# Changes to an antibody Fv against a DUF3006 domain-containing protein

The target is a DUF3006 domain-containing protein from Gammaproteobacteria.

Target sequence: MKFNMSVNDNFASFFDEGSEIYIFVDSFDNENFDVRLGNISESELIGSISAKSDSELNSKLEELYRSFMEG

Starting Fv, numbered sequentially along each chain: VH: QVQLVQSGAEVKKPGASVKVSCKASGYNFDKGFQHWVRQAPGQGLEWMGRIIGNDRFIKYAPRLQDRVTMTRDTSTSTVYMELSSLRSEDTAVYYCARGRHYSPAYWGQGTTVTVSS VL: DVVMTQSPLSLPVTLGQPASISCKSSQSLLSSDGDTYLNWFQQRPGQSPRRLIYEASKRASGVPDRFSGSGSGTDFTLKISRVEAEDVGVYYCMQSKTAPPTFGQGTRLEIK

Folding the sequences together gives this model.
């Protein structure tokens, strides 16, 4: 799954078609990003990422999600 | 090594319920996907549902959603499938499986459930 | 639900010869992430299913390289380059793009 978030964004959402579930990413400080898995009603924190560039952020999002998906 | 070990065979009467267990090892039980798939005698495979991570993110097959309940016990690394209001057509081998998305990669040995009047 | 249609349903093959199984889906299995969510499973007599191929063409761990998957969109093929006695069983394609994931009817491979 590809992610295309900017470090300047405070919130992004992505839909994993293969699992029919959303990934939500939010940040208060634009350096630390919380990653949640869920739907409209509820979500679960699956990890947090520190990143200073879009490239670093999206690379770390991919790794965190892959690790969760593969267990 | 991923291993999924299921509970033993069951014989039930129509209208009863059955609860099949699947004990998991060899992976992080709190992550990934757990599936249940069944196979009637001499028939193909039917996906029943899956659970992601904890038990809040469950998807059931629409044909079964009113009768199937899936739960998990993290203290024993065990997933459960309960099917209620059993009918003779529910006679099948029930498999637990693990795999990302909707694709079950690793399968348990199967649990035969026989529903006879 | 996405309908998966396999052909043939019965496939007698001479040992050492190639085998080919077709699978068609009623909807495209290509995702917006660029992946194709088509899987192949083998079920030997008396055993649980075993995943052979995922993402249309990727072999699962431990699967011999005589098994290969190909296709895109709605049309897919499983090939066995040289059938061995241990390949006897039923082969299922399965779409894993959209819930409920659905299986083809199965193709019974037999040695003639």
């Amino acid at each position: 799954m590809k992610f295309n978030m900017s470090v300047n964004d405070n919130f992004a959402s992505f839909f994993d078609e293969g699992s029919e579930i959303y990934i939500f990413v939010d940040s208060f400080d634009n350096e630390n990003f919380d990653v949640r898995l869920g739907n409209i009603s509820e979500s679960e924190l699956i990890g947090s990422i520190s990143a200073k560039s879009d490239s670093e952020l999206n690379s770390k999002l991919e790794e965190l999600y892959r690790s969760f998906m593969e267990g | 090594q991923v291993q999924l070990v299921q509970s033993g065979a069951e014989v039930k009467k129509p209208g009863a319920s059955v609860k099949v267990s699947c004990k998991a090892s060899g992976y992080n039980f709190d992550k990934g996907f757990q599936h249940w798939v069944r196979q009637a005698p001499g028939q193909g495979l039917e996906w029943m549902g899956r659970i992601i991570g904890n038990d809040r993110f469950i998807k059931y097959a629409p044909r079964l959603q009113d009768r199937v309940t899936m739960t998990r016990d993290t203290s024993t690394s065990t997933v459960y499938m309960e099917l209620s209001s059993l009918r003779s057509e529910d006679t099948a081998v029930y498999y637990c499986a693990r795999g990302r998305h909707y694709s079950p990669a690793y399968w348990g040995q199967g649990t035969t459930v026989t529903v006879s009047s | 639900d996405v309908v998966m249609t396999q052909s043939p349903l019965s496939l007698p093959v001479t040992l050492g010869q190639p085998a080919s199984i077709s699978c068609k889906s009623s909807q495209s299995l290509l995702s917006s992430d660029g992946d194709t969510y088509l899987n192949w499973f083998q079920q030997r007599p008396g055993q649980s299913p075993r995943r052979l191929i995922y993402e249309a063409s990727k072999r699962a761990s431990g699967v011999p390289d005589r098994f290969s998957g190909s296709g895109s969109g709605t049309d897919f093929t499983l090939k066995i380059s040289r059938v061995e006695a241990e390949d006897v069983g039923v082969y299922y394609c399965m779409q894993s793009k959209t819930a409920p994931p659905t299986f083809g009817q199965g193709t019974r491979l037999e040695i003639k």

All structures and effects described here are computed predictions, plausible but untested by experiment.

## 1. VH K31L and VH R56I

In the starting design, VH K31 in CDR-H1 rests against target F68 and G71, and VH R56 in CDR-H2 lies against target E42. Changing them to leucine and isoleucine is expected to weaken binding. The variant cannot be placed reliably on the target, so contacts do not explain the loss, and neither change is kept.

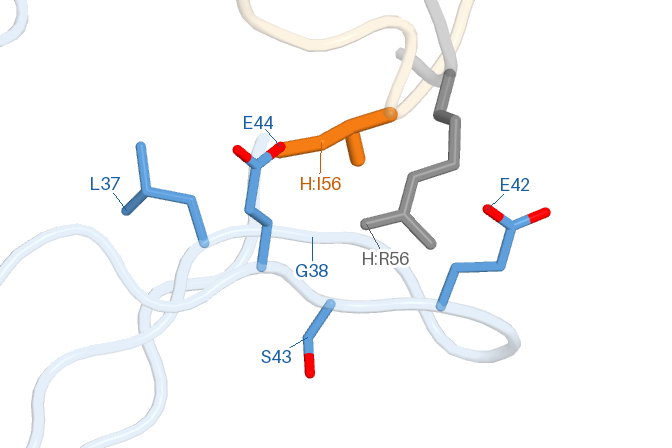
VH R56I is shown near target E42, S43 and E44, with the old side chain gray, the new one orange and target residues blue. In every panel, a dashed line is a polar contact in that particular model; the description keeps to bonds found in a majority of the models.

## 2. VH R56L

VH R56L alone replaces the arginine beside target E42 with a shorter, nonpolar side chain. The variant is predicted to bind about as strongly as the running best, which remains the starting design. The leucine only grazes target E42 and S43, while VH N54 gains packing against target E44. The charge at VH position 56 therefore seems to add little, despite its acidic neighbours.

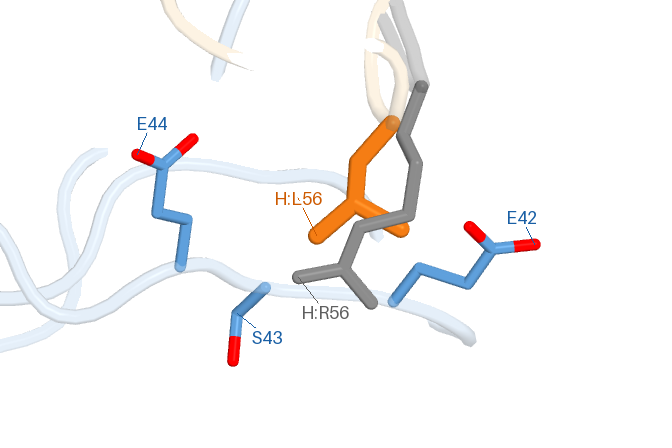
VH R56L is shown with target E42, S43 and E44.

## 3. VH G32A

VH G32 in CDR-H1 shares a main-chain hydrogen bond with target F68. Predicted affinity following VH G32A turns out lower, so the glycine stays. No dependable structure emerges, but an added methyl group may crowd this close approach or disfavor a backbone shape that glycine allows.

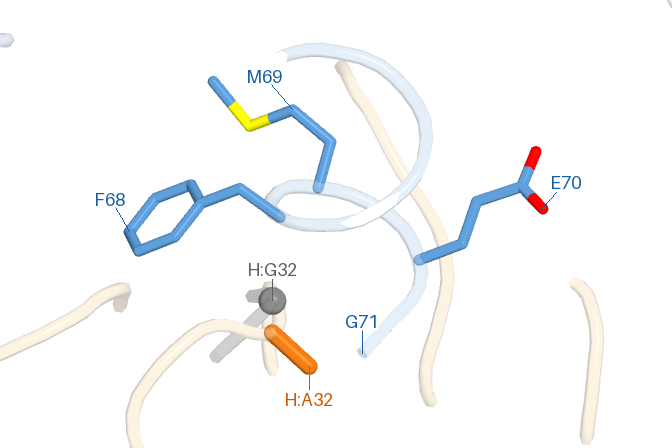
VH G32A is shown beside target F68, M69, E70 and G71.

## 4. VH I52Q and VH H101Y

VH I52 in CDR-H2 contacts target I21 and F68, while VH H101 in CDR-H3 hydrogen-bonds to target D16 and touches G18 and S19. Judged against the running best, this variant's modelled hold on the target is looser, and it is dropped. Its placement is uncertain. Polar glutamine may suit the hydrophobic target pair poorly, though the larger tyrosine could also be responsible.

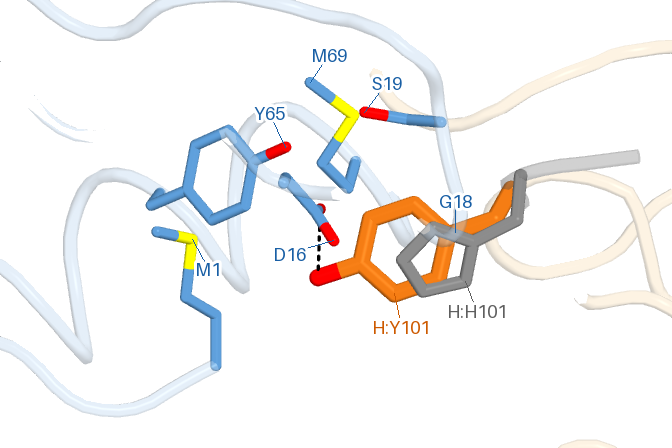
VH H101Y is shown among target D16, G18, S19, Y65 and M69.

## 5. VH F57V and VH H101K

VH F57 in CDR-H2 spreads across target I21, G38, E42, S43 and E44, and VH H101 bonds to target D16. With valine and lysine in their places, the computed complex seems about as tightly bound, and the running best stands. Without a trustworthy structure, it is unclear whether both changes are tolerated or one offsets the other.

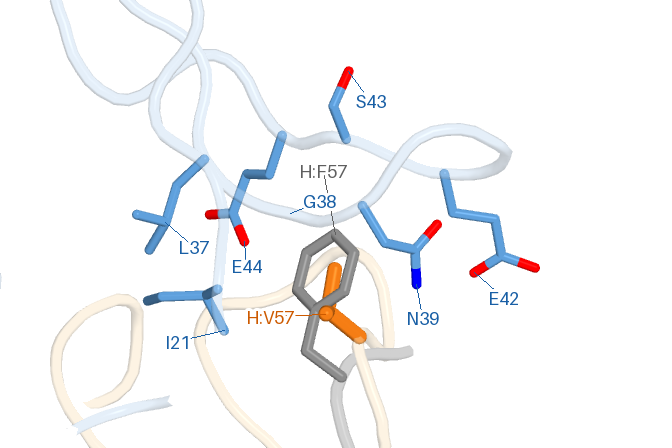
VH F57V is shown with target I21, G38, E42, S43 and E44.

## 6. VH R56Q and VL K97N

VH R56 lies against target E42, and VL K97 in CDR-L3 makes only marginal contact with target E17. Replacing both with neutral amides is expected to weaken binding, and neither change is retained. The new contacts are unresolved. Losing positive charge near an acidic target may be costly, and the tolerance of VH R56L tentatively points to the VL change.

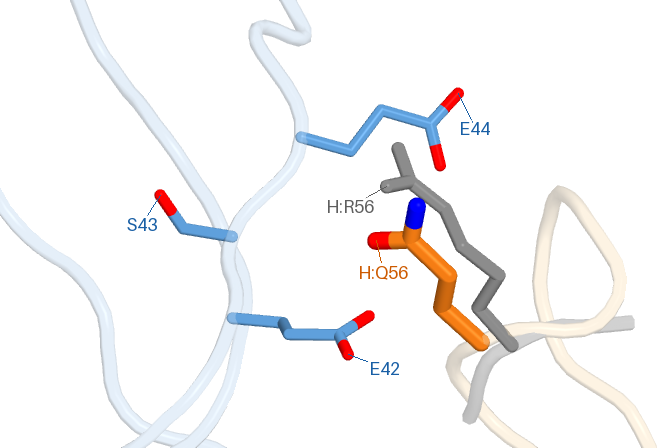
VH R56Q is shown beside target E42, S43 and E44.

## 7. VH I52M and VL A99Y

VH I52 sits against target I21 and F68, while VL A99 in CDR-L3 just brushes target E20. The variant is predicted to bind less strongly than the running best and is set aside. Its binding geometry is undetermined, so the effect of the more flexible methionine cannot be told from that of the bulkier tyrosine.

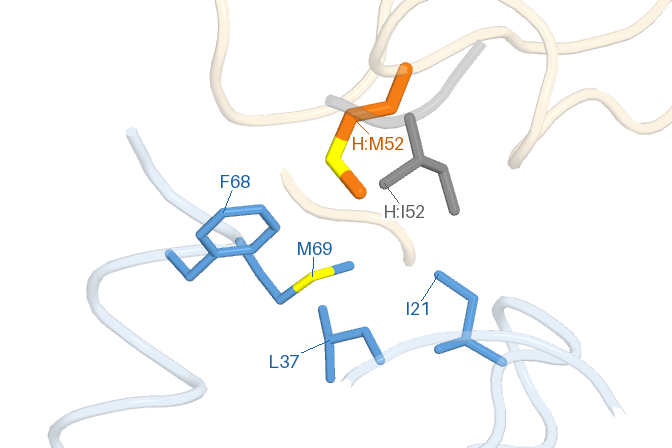
VH I52M is shown with target I21, L37, F68 and M69.

## 8. VH R50N

VH R50 in CDR-H2 hydrogen-bonds to the backbone of target S19. Computed affinity following VH R50N turns out lower, leaving the starting design as the running best. The complex is too uncertain to inspect, but asparagine is probably too short to make the same bond, and it also lacks arginine's charge near target E20.

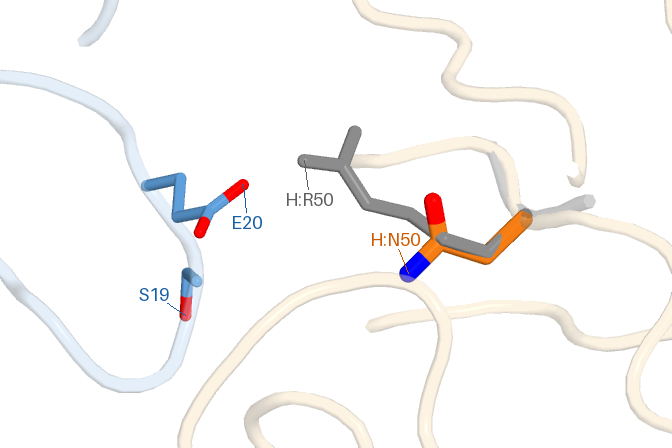
VH R50N is shown next to target S19 and E20.

## 9. VH G99Q and VH Y102R

Both changes lie in CDR-H3. VH G99 has no stable target contact, whereas VH Y102 touches target S19 and E20 and hydrogen-bonds to the latter. Judged against the running best, the variant's predicted hold is far firmer, and both changes are carried forward.

The Fv shifts on the target. VH Q99 hydrogen-bonds to target E70, and VH R102 forms a salt bridge with target D16, leans on M69 and bonds to E70 through its own backbone. VH F33 gains contact with target I21 and a main-chain bond with M69. VH F57 trades target I21 and E42 for F68, which VH K31 no longer touches. The gain plausibly comes from tying CDR-H3 to both target D16 and the C-terminal helix, although neither change can be credited alone.

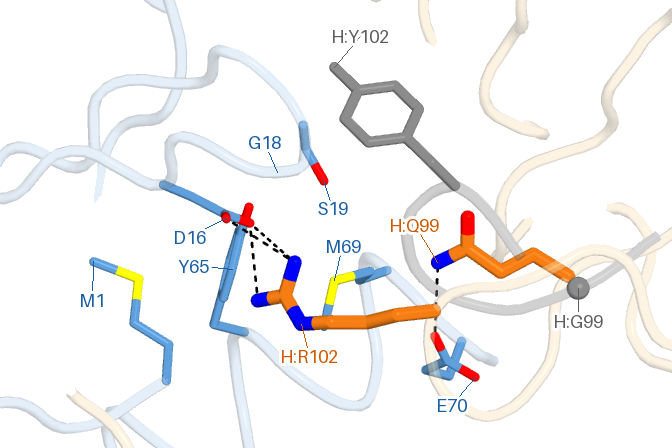
VH G99Q and VH Y102R are shown with target D16, S19, M69 and E70, with the old binder laid onto the new pose.

## 10. VH K31N and VL D33N

In the new running best, VH K31 hydrogen-bonds to target S67 and touches G71, while VL D33 in CDR-L1 contacts target M1 and bonds to its backbone. With asparagine at both positions, the modelled complex seems far more loosely bound, and the variant is discarded. No reliable arrangement is found. The aspartate's charge may suit the target's amino terminus, but its role is not isolated.

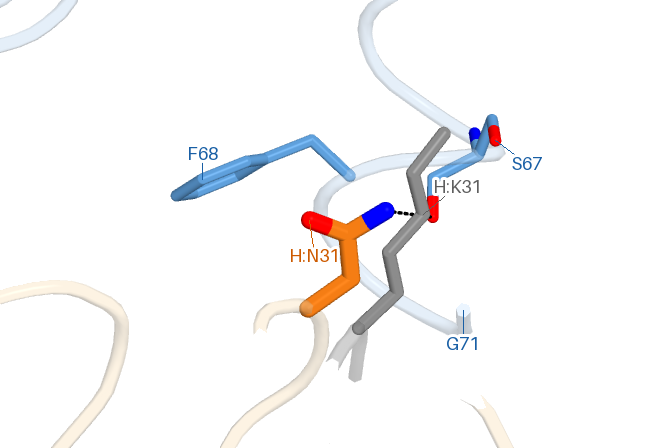
VH K31N is shown with target S67, F68 and G71.

## 11. VH R98Y and VH R100L

In CDR-H3, VH R98 hydrogen-bonds to the backbone of target E70, a residue that VH R100 now only skims. Changing them to tyrosine and leucine is expected to weaken binding greatly, so both arginines stay. The resulting contacts cannot be read with confidence. Loss of the backbone bond, or of positive charge near the target's acidic end, may account for the drop.

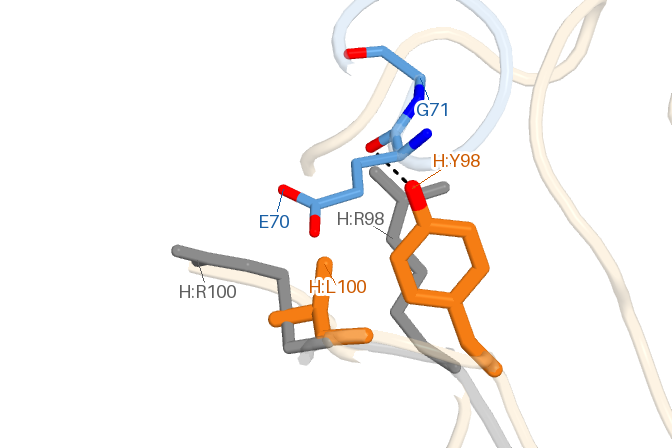
VH R98Y and VH R100L are shown beside target E70 and G71.

## 12. VH F57V

VH F57 now lies across target L37, G38, E44 and F68. The variant carrying VH F57V alone is predicted to bind far less strongly than the running best and is not kept.

Valine touches target I21, L37 and G38 but misses E44 and F68. Despite some new packing elsewhere, VH F33 loses its bond with target M69, VH R102 its packing on that residue, and VH Q99 its bond to target E70. The ring probably braces the shifted arrangement. The neutral outcome of variant 5 may differ because it precedes the shift and includes a second change.

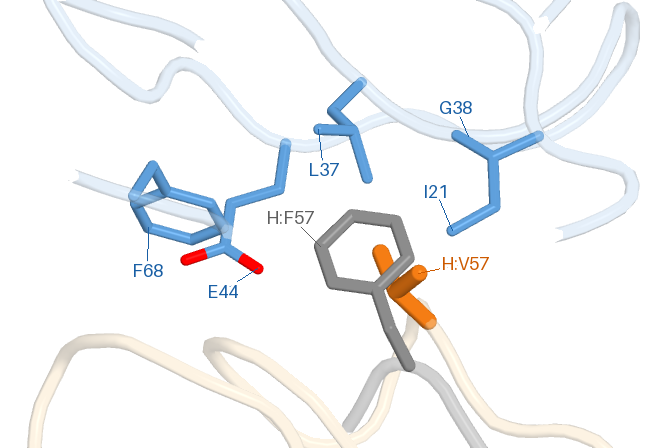
VH F57V is shown among target I21, L37, G38, E44 and F68.

## 13. VL A99Y

VL A99 now shares a main-chain hydrogen bond with target E17 and rests against E20. Predicted affinity following VL A99Y turns out lower, and alanine is retained. Tyrosine preserves both contacts, while VH F57 picks up target I21 and VL D33 picks up target K2. However, VH K59 loses target E20. The large ring may disturb the fit around that glutamate, which would also be consistent with variant 7.

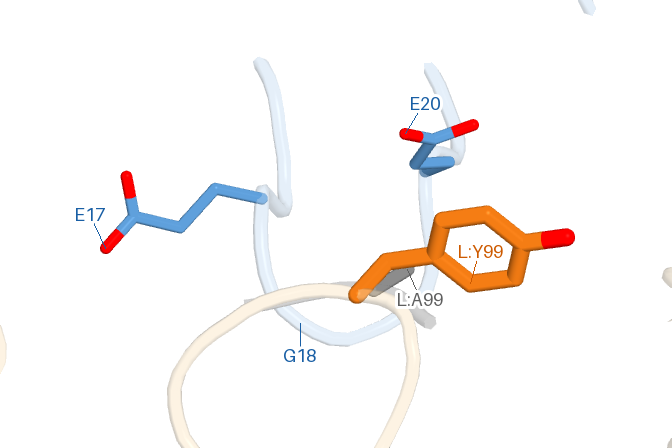
VL A99Y is shown with target E17, G18 and E20.

## 14. VH K31L

VH K31L replaces the lysine that bonds to target S67 and touches G71. Judged against the running best, the variant's computed hold is firmer, and the change is carried forward.

Leucine keeps only the contact with target G71, so the contacts do not explain the gain. A nonpolar side chain may cost less to shield from water at this helix end. Variant 1 also contains this leucine, but it adds VH R56I and precedes the shift, either of which could explain its poorer outcome.

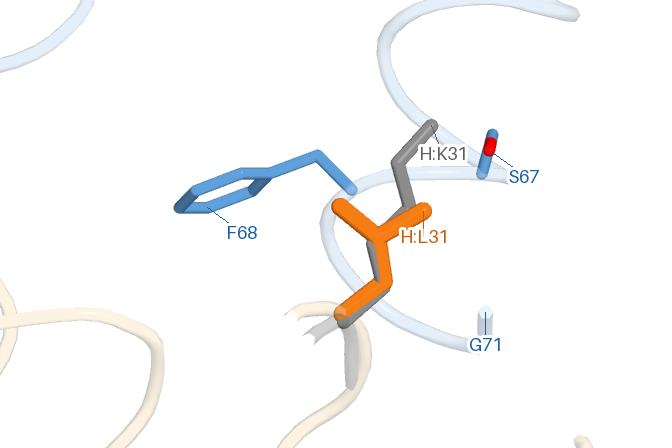
VH K31L is shown beside target S67, F68 and G71.

## 15. VH F57H and VH R102Y

VH F57 contacts target L37, E44 and F68, while VH R102 pairs with target D16, touches M69 and bonds to E70. With histidine and the original tyrosine in their places, the modelled complex seems far more loosely bound, and the running best stands.

VH H57 still meets target L37 and F68 and hydrogen-bonds to E44. VH Y102 hydrogen-bonds to target D16 and lies against D16, G18 and M69. Yet the salt bridge is gone, as are the bonds from VH positions 99 and 102 to target E70. These losses are a likely cause, though the more polar histidine may contribute.

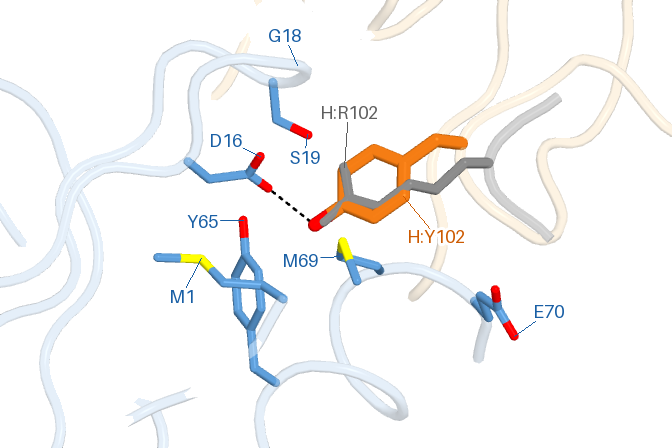
VH R102Y is shown with target D16, G18, M69 and E70.

## 16. VL K97L

VL K97 forms a salt bridge with target E17 and a main-chain hydrogen bond with G18. VL K97L is expected to weaken binding greatly, so the lysine stays. Leucine keeps the main-chain bond but cannot pair with the glutamate, and VL A99 also loses its bond with target E17. The charge appears to hold CDR-L3 against this target loop.

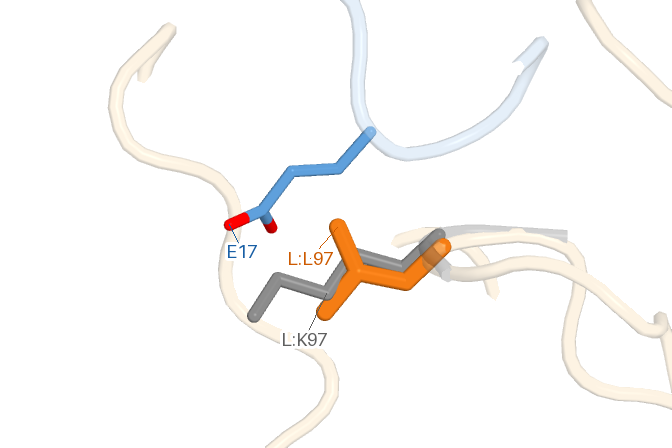
VL K97L is shown next to target E17.

## The final design and what the target favors

The overall best is variant 14, which carries VH K31L, VH G99Q and VH Y102R. It is predicted to bind far more strongly than the starting design, and its interface is modelled with moderate confidence.

Final Fv: VH: QVQLVQSGAEVKKPGASVKVSCKASGYNFDLGFQHWVRQAPGQGLEWMGRIIGNDRFIKYAPRLQDRVTMTRDTSTSTVYMELSSLRSEDTAVYYCARQRHRSPAYWGQGTTVTVSS VL: DVVMTQSPLSLPVTLGQPASISCKSSQSLLSSDGDTYLNWFQQRPGQSPRRLIYEASKRASGVPDRFSGSGSGTDFTLKISRVEAEDVGVYYCMQSKTAPPTFGQGTRLEIK

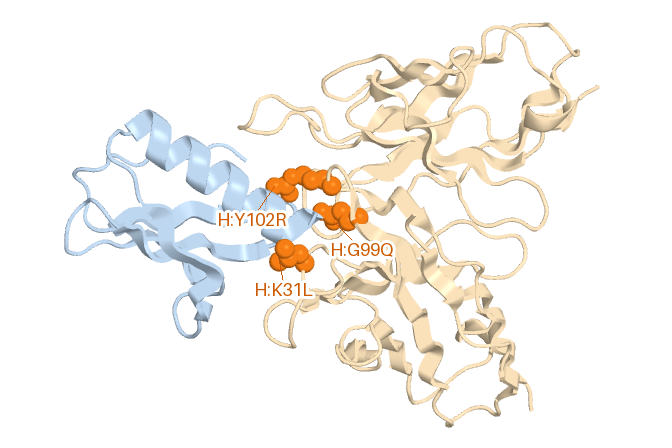
The whole final complex is shown with the target pale blue, the binder pale orange and the side chains that differ from the start as orange spheres.

The predictions favor positive charge placed where it has a specific partner. Arginine at VH 102 pairs with target D16, and lysine at VL 97 with target E17. Arginines at VH 50 and VH 98 reach the backbones of target S19 and E70, and glutamine at VH 99 adds a bond to that glutamate. The evidence for VH 98, 99 and 102 comes only from paired changes. Charge at VH 56 seems dispensable in the starting design.

Around the target's C-terminal helix, the predictions favor nonpolar residues: phenylalanine at VH 57 across target L37 and F68, leucine at VH 31 beside target G71 and, less certainly, isoleucine at VH 52. Small residues suit VH 32 and VL 99, where binder and target backbones bond directly. The predictions argue against adding bulk at those two positions, shrinking the VH 57 ring once it meets target F68, shortening VH R50, or removing the charges that face target D16 and E17.